Q: Which surface does the nanobody cover on its target, a DUF5678 domain-containing protein from Planctomycetota?

Target: MNMQEFLKNRQQFCPDELAKYAGKFVAWSPDGSRILASDDDEFRLDATIKASGHDPADVLVSFVPYPDEVILGGGGIVE

Starting nanobody: QVQLVESGGGSVQAGGSLRLSCAASGSTLRINLAGWFRQAPGKEREGVAALEVARGIMYYANSVKGRFTVSLDNAKNTVYLQMNSLKPEDTALYYCAAEVLESGETPPPYGLNYWGQGTQVTVSA

In silico complex, binder last:
Amino acid sequence: MNMQEFLKNRQQFCPDELAKYAGKFVAWSPDGSRILASDDDEFRLDATIKASGHDPADVLVSFVPYPDEVILGGGGIVE
Amino acid sequence: QVQLVESGGGSVQAGGSLRLSCAASGSTLRINLAGWFRQAPGKEREGVAALEVARGIMYYANSVKGRFTVSLDNAKNTVYLQMNSLKPEDTALYYCAAEVLESGETPPPYGLNYWGQGTQVTVSA
Repeated sequence: MNMQEFLKNRQQFCPDELAKYAGKFVAWSPDGSRILASDDDEFRLDATIKASGHDPADVLVSFVPYPDEVILGGGGIVE
Repeated sequence: QVQLVESGGGSVQAGGSLRLSCAASGSTLRINLAGWFRQAPGKEREGVAALEVARGIMYYANSVKGRFTVSLDNAKNTVYLQMNSLKPEDTALYYCAAEVLESGETPPPYGLNYWGQGTQVTVSA
């Protein structure tokens, strides 16, 4: 997977479309351009990733915060 | 000018934990994007985790989800990778990379423009 290409494409993903997944885990296509799967439980994503024709080992996973929680997301940023 | 210095690598047994640090040195700088990469002998470098500062979104390789956590301390300009429940297959040289903007710099297209030298993580069975 090419992380630089992933992050570039990821930045162009429509914010309004991303907001539809607020509060869920999402699996990104290897190039970062599409969401392949979403679920409340990040470990349930693998079956949907496989059903989409992708190898789970090739994808990145994120939790999508609610708009008000961007700073408070898991791991996070400390000021 | 800007330097990224990794630390925190070492040897642990499977199931153990390590915390990697990546300190960015330089005055009046801002980390916009941070990533952790790893390369095991004979394998290609792979992305492990990334943090997109503007959106506060973390990305994790599916193989490390639930075990690894990336974070940023803005006051110290330091990126961390907390690695829990380590497995022998996590053995690799770990690199941090970042998109760092100096004061007054126009952001480039998204891209990791600085790289560290790497820190070794070894997990024994």

A: It covers the target's N-terminal helix, the helix around Asp46, the strand from Val59 to Phe63 and the glycine-rich tail, using its CDR loops and framework. Numbering is sequential along each chain, not an antibody scheme. All structures and effects on binding are computed, and none has been tested experimentally.

Q: The starting nanobody is the reference. What does Met58Ala in CDR2 do?

A: It is predicted to be neutral. Methionine lies against target Gly75 and makes a backbone hydrogen bond to target Ser62. Alanine keeps neither, so both seem dispensable here. The reference stays.

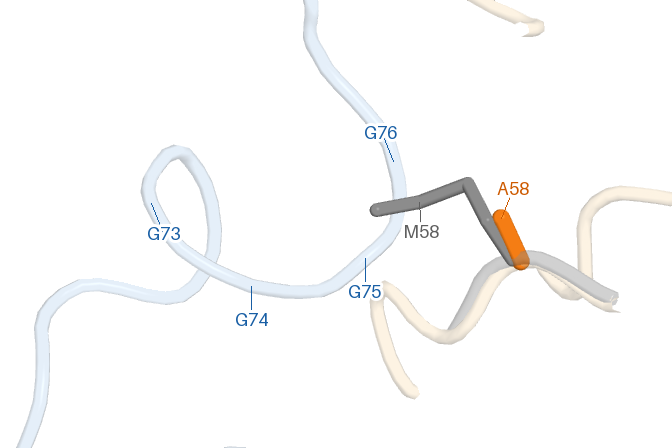
Met58Ala near target Gly73 to Gly76, with the old side chain gray, the new one orange and target residues blue. Dashes in these pictures mark polar contacts in a single prediction; only those that persist from model to model count as bonds in the text.

Q: And Leu33Ala in CDR1?

A: Computed binding holds level, and the reference stays. Shortening the side chain removes its hydrophobic contact with target Leu7, which apparently contributes little.

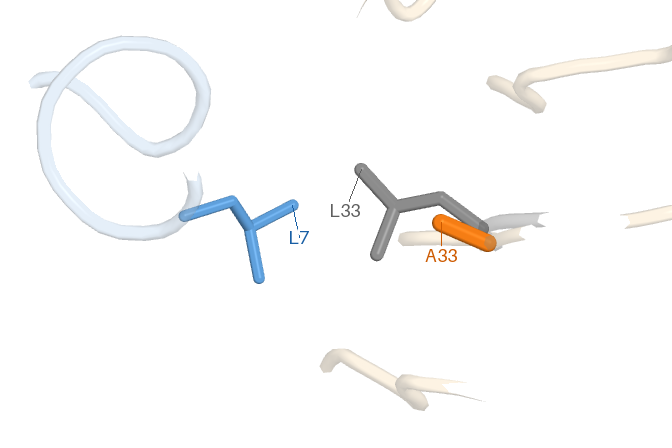
Leu33Ala beside target Leu7.

Q: What about Tyr110Val in CDR3?

A: The calculation shows no real preference, so tyrosine remains. Its ring rests against target Lys8 and Gln11, while valine finds no lasting partner. The ring appears optional in this setting.

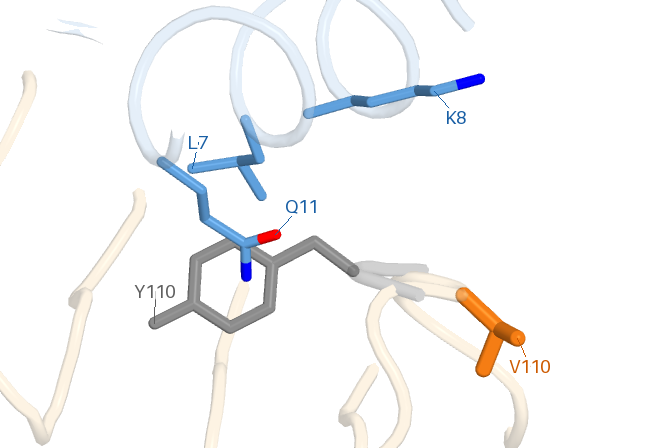
Tyr110Val near target Leu7, Lys8 and Gln11.

Q: How does Ile57Val/Met58Phe/Tyr110Asp fare?

A: It is a large predicted loss and is dropped. Position 57 stays peripheral. Phe58 covers target Gly75 and Gly76 but lacks the bond to Ser62, and Asp110 gives up target Lys8 and Gln11. Similar losses were tolerated singly, so the contacts don't explain the fall.

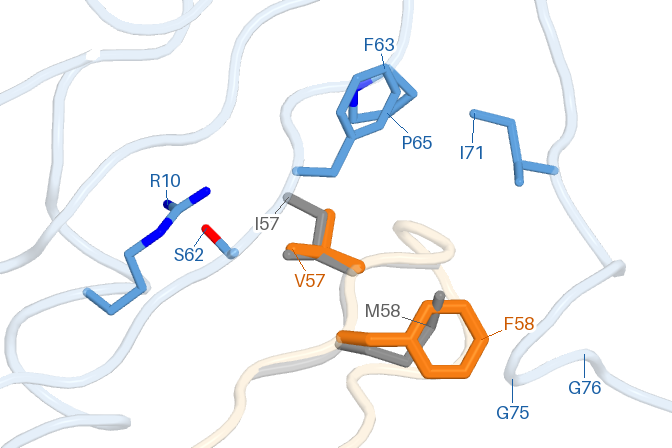
Met58Phe and Ile57Val near target Ser62, Phe63, Pro65, Gly75 and Gly76.

Q: What happens with Gly111Glu in CDR3?

A: Computed binding goes up, making this the reference. Glycine only grazes target Gln4, whereas glutamate lies along Gln4 and Lys8 and forms a salt bridge with the lysine. Binder Tyr110 also gains a backbone hydrogen bond to Gln4. Complementing the helix's positive charge probably helps.

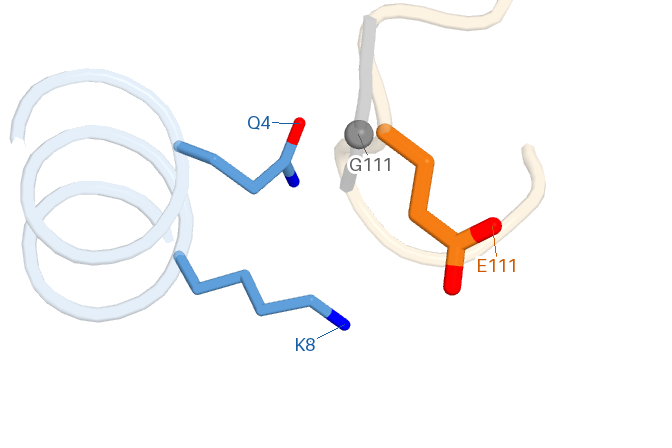
Gly111Glu beside target Gln4 and Lys8.

Q: What does Ala50Thr/Arg55Trp/Ile57His do to CDR2?

A: The modelled interface deteriorates sharply, so the reference stands. Thr50 touches target Leu7 instead of Met3, and His57 adds a hydrogen bond to target Arg10. Trp55, however, loses arginine's hydrogen bonds to the target backbone at Arg10, Gln11 and Phe13. That is a plausible cost, though no round isolates it.

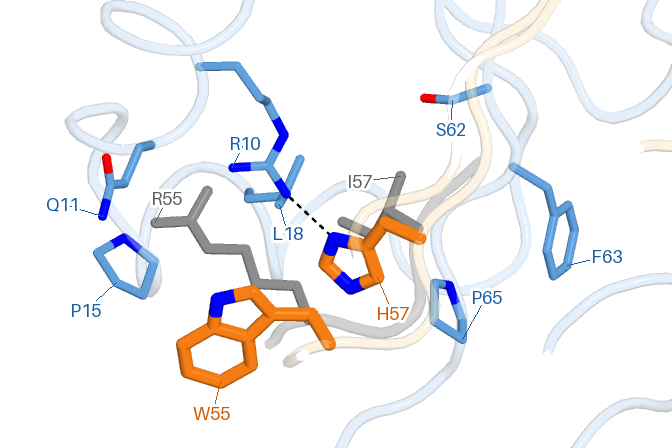
Arg55Trp and Ile57His near target Arg10, Gln11, Leu18 and Pro65.

Q: And Leu51Phe/Ile57Asp/Tyr59Ser?

A: The calculation strongly disfavors it, and it is set aside. Phe51 adds target Gly76 to its Ile77 contact, and Asp57 forms a salt bridge with target Arg10. Ser59 hydrogen-bonds to Arg10 and Ser62 but no longer reaches target Trp28. New polar contacts may be poor compensation for an aromatic ring nestled among Phe6, Arg10 and Trp28.

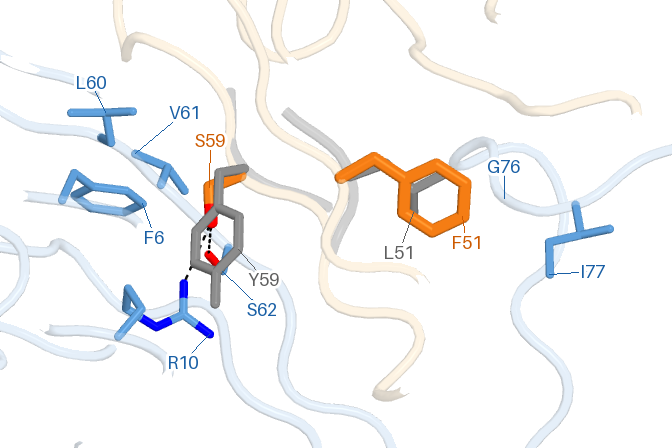
Tyr59Ser and Leu51Phe near target Phe6, Arg10, Ser62, Gly76 and Ile77.

Q: What comes of Val53Ala/Met58Pro/Tyr110Phe?

A: Computed binding goes down steeply, leaving the reference in place. Ala53 lets go of target Ile77, and Phe110 trades target Lys8 and the Gln4 bond for Leu7. Pro58 loses the Ser62 bond and close contact with the target's tail. Since alanine was tolerated there, proline's rigid backbone is a suspect, but the mutations can't be separated.

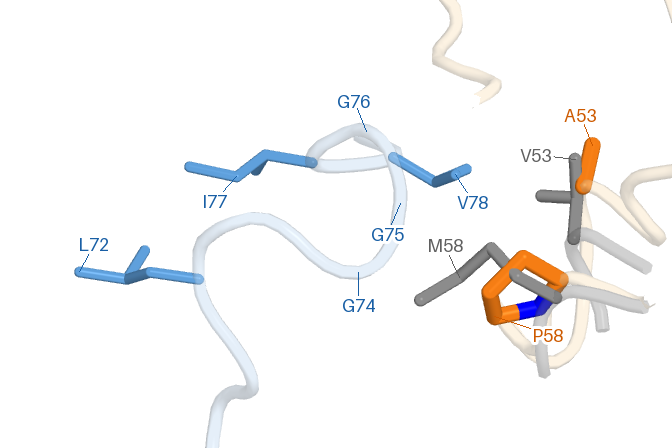
Met58Pro and Val53Ala along the target's tail, Gly74 to Val78.

Q: How about Gly56Trp/Glu111Ser?

A: It is predicted to be deleterious and is not kept. Ser111 gives up the salt bridge with target Lys8. Trp56 merely brushes target Pro65, while binder Leu51, Val53 and Met58 lose contacts with the tail, perhaps through crowding. Either mutation could be responsible.

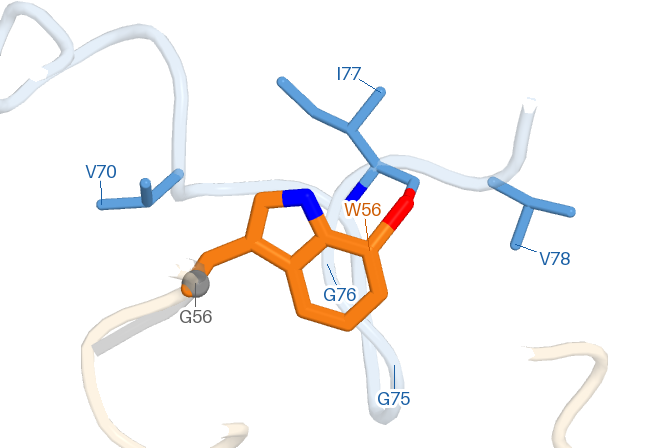
Gly56Trp near target Val70 and Gly75 to Val78.

Q: What does the calculation make of Leu33Phe/Ile57Tyr?

A: A large predicted loss, so the reference holds. Phe33 still meets target Leu7, and Tyr57 reaches beyond target Pro65 to Arg10 and Leu18. Yet binder Arg55 and Met58 lose hydrogen bonds to the target, suggesting that the added bulk displaces neighbours.

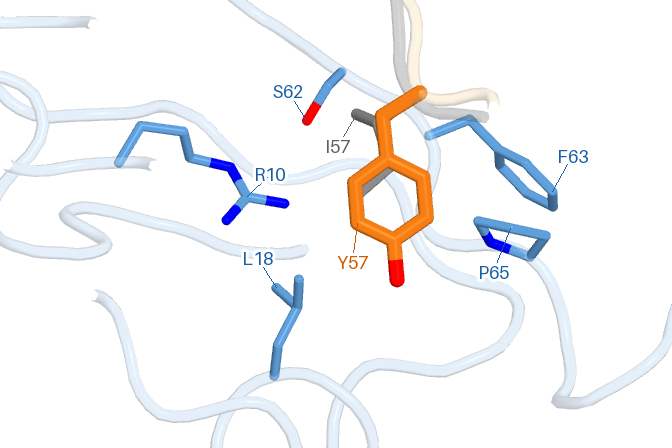
Ile57Tyr among target Arg10, Leu18, Ser62, Phe63 and Pro65.

Q: And Tyr110Phe alone?

A: The modelled interface deteriorates, and tyrosine stays. Without its hydroxyl, the ring keeps target Gln11 but swaps Lys8 for Leu7, and the backbone bond to Gln4 disappears. Valine was neutral before Glu111 arrived, so the cost may depend on the surrounding loop.

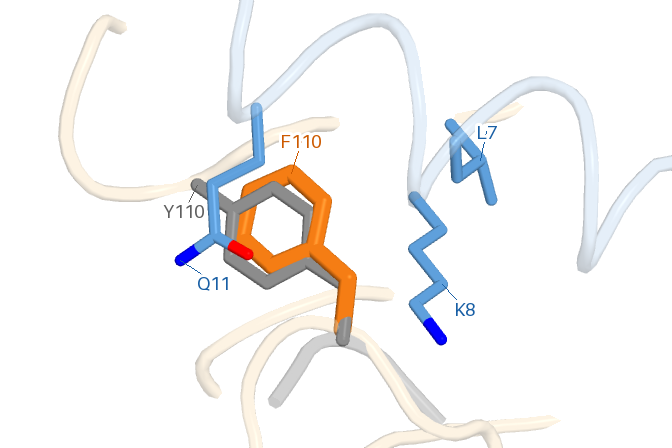
Tyr110Phe beside target Leu7, Lys8 and Gln11.

Q: What is the effect of Ile57Met/Pro109Leu?

A: It is predicted to be beneficial and becomes the reference. Met57 keeps target Pro65 and extends to Leu18 and Val64, a hydrophobic patch that may suit a flexible, unbranched chain. In CDR3, where proline only skimmed the helix, Leu109 makes a backbone hydrogen bond to target Lys8. The credit belongs to the pair.

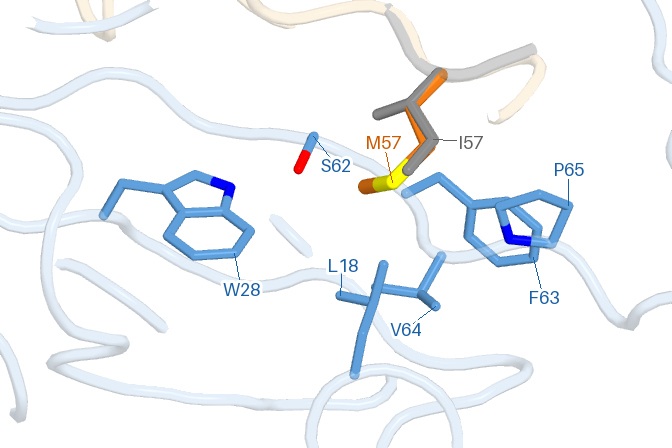
Ile57Met near target Leu18, Trp28, Val64 and Pro65.

Q: How does Arg55Ile/Tyr59Arg turn out?

A: It is heavily disfavored and discarded. No reliable binding arrangement emerges, so the new contacts are unknown. Isoleucine cannot make Arg55's side-chain hydrogen bonds, and arginine at 59 would bring positive charge beside target Arg10, where tyrosine contacts Phe6, Trp28 and Leu60.

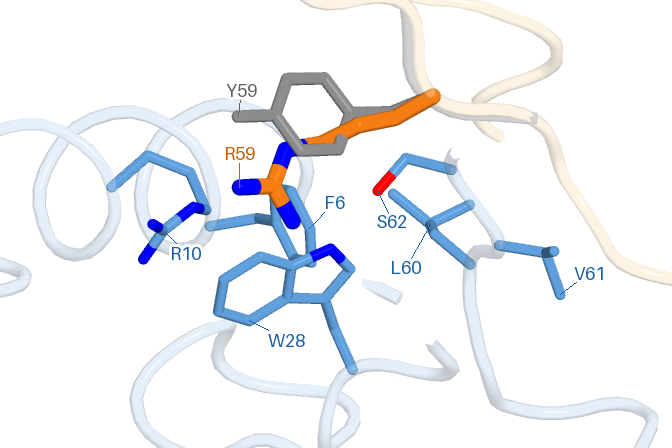
Tyr59Arg, overlaid on the reference's pose, near target Phe6, Arg10, Trp28 and Leu60.

Q: And Leu33Arg/Tyr59Arg/Leu109Phe?

A: Computed binding goes down drastically, and the reference is unchanged. Again the nanobody cannot be placed with confidence. Arg33 would put charge by target Leu7, and the fate of position 109's bond to target Lys8 is unknown. Tyr59Arg, shared with the previous round, is suspect but never appears alone.

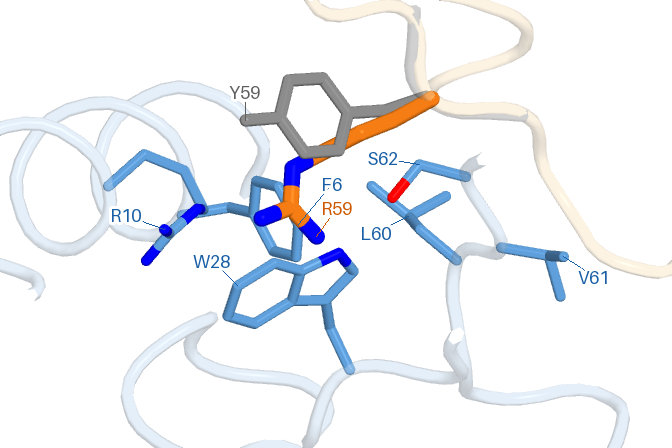
Tyr59Arg, superimposed on the reference's pose, among target Phe6, Arg10, Trp28 and Ser62.

Q: What about Val53Ser/Tyr110Phe/Leu112Phe?

A: The modelled interface improves, and this takes over as the reference. Ser53 largely releases target Ile77. Phe110 leaves target Lys8 but keeps Gln11 and, this time, the backbone bond to Gln4. Phe112 retains leucine's Gln4 bond and Leu7 contact, perhaps covering that hydrophobic spot better. Binder Glu52 and Arg55 gain hydrogen bonds to target Gln11, though Arg55 loses its bonds to Arg10 and Phe13. No single mutation can take the credit.

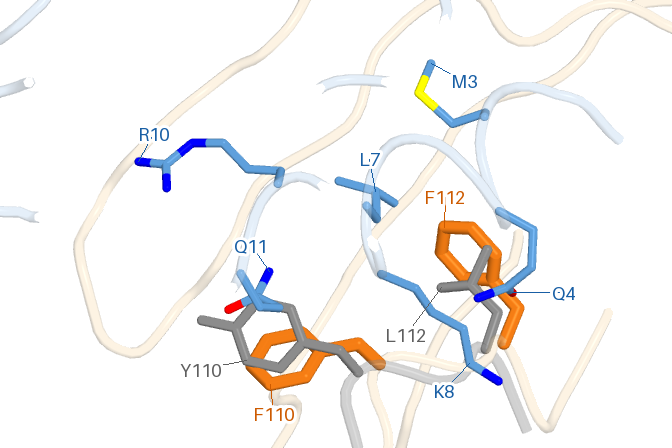
Tyr110Phe and Leu112Phe along target Met3, Gln4, Leu7, Lys8 and Gln11.

Q: What does Met57Ile/Phe110Tyr do?

A: It brings a predicted loss and is not adopted. Ile57 loses close contact with target Leu18. Tyr110 regains target Lys8 and hydrogen-bonds to Gln11, but loses the Gln4 bond. Either reversion could matter.

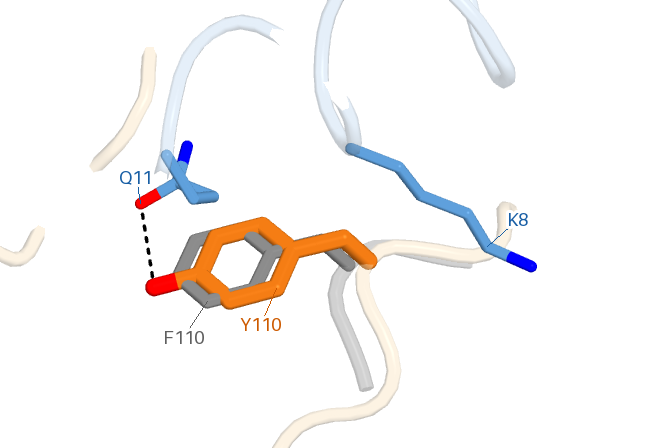
Phe110Tyr beside target Lys8 and Gln11.

Q: Which design is best overall?

A: The one carrying Val53Ser/Ile57Met/Pro109Leu/Tyr110Phe/Gly111Glu/Leu112Phe. Its predicted binding is far better than the starting nanobody's, and its interface is modelled with confidence.

Final nanobody: QVQLVESGGGSVQAGGSLRLSCAASGSTLRINLAGWFRQAPGKEREGVAALESARGMMYYANSVKGRFTVSLDNAKNTVYLQMNSLKPEDTALYYCAAEVLESGETPPLFEFNYWGQGTQVTVSA

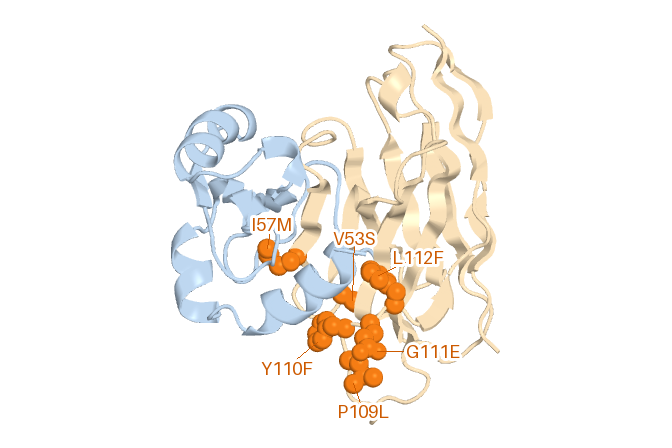
The final complex, with the target pale blue, the binder pale orange and side chains that differ from the start as orange spheres.

Q: What does this target want from a binder?

A: Along the target's first helix, the predictions favor an acidic residue at binder position 111 facing Lys8, a hydrophobic one at 112 against Leu7, and CDR3 backbone bonds to Gln4. Phe110 is favored only in combination. In CDR2, they favor keeping Tyr59 against target Phe6, Arg10 and Trp28, a long hydrogen-bond donor at 55, and a flexible hydrophobic chain at 57 reaching target Leu18.

The framework also carries the interface, though no round mutates it. Binder Tyr60 and Asn62 pair with the target's strand, Lys65 forms a salt bridge with target Asp46, and Leu72 and Asn74 pair with the tail.

Judging from combined mutations, the predictions favor avoiding bulky rings at binder positions 55 to 58, proline at 58, and small or positively charged replacements for Tyr59.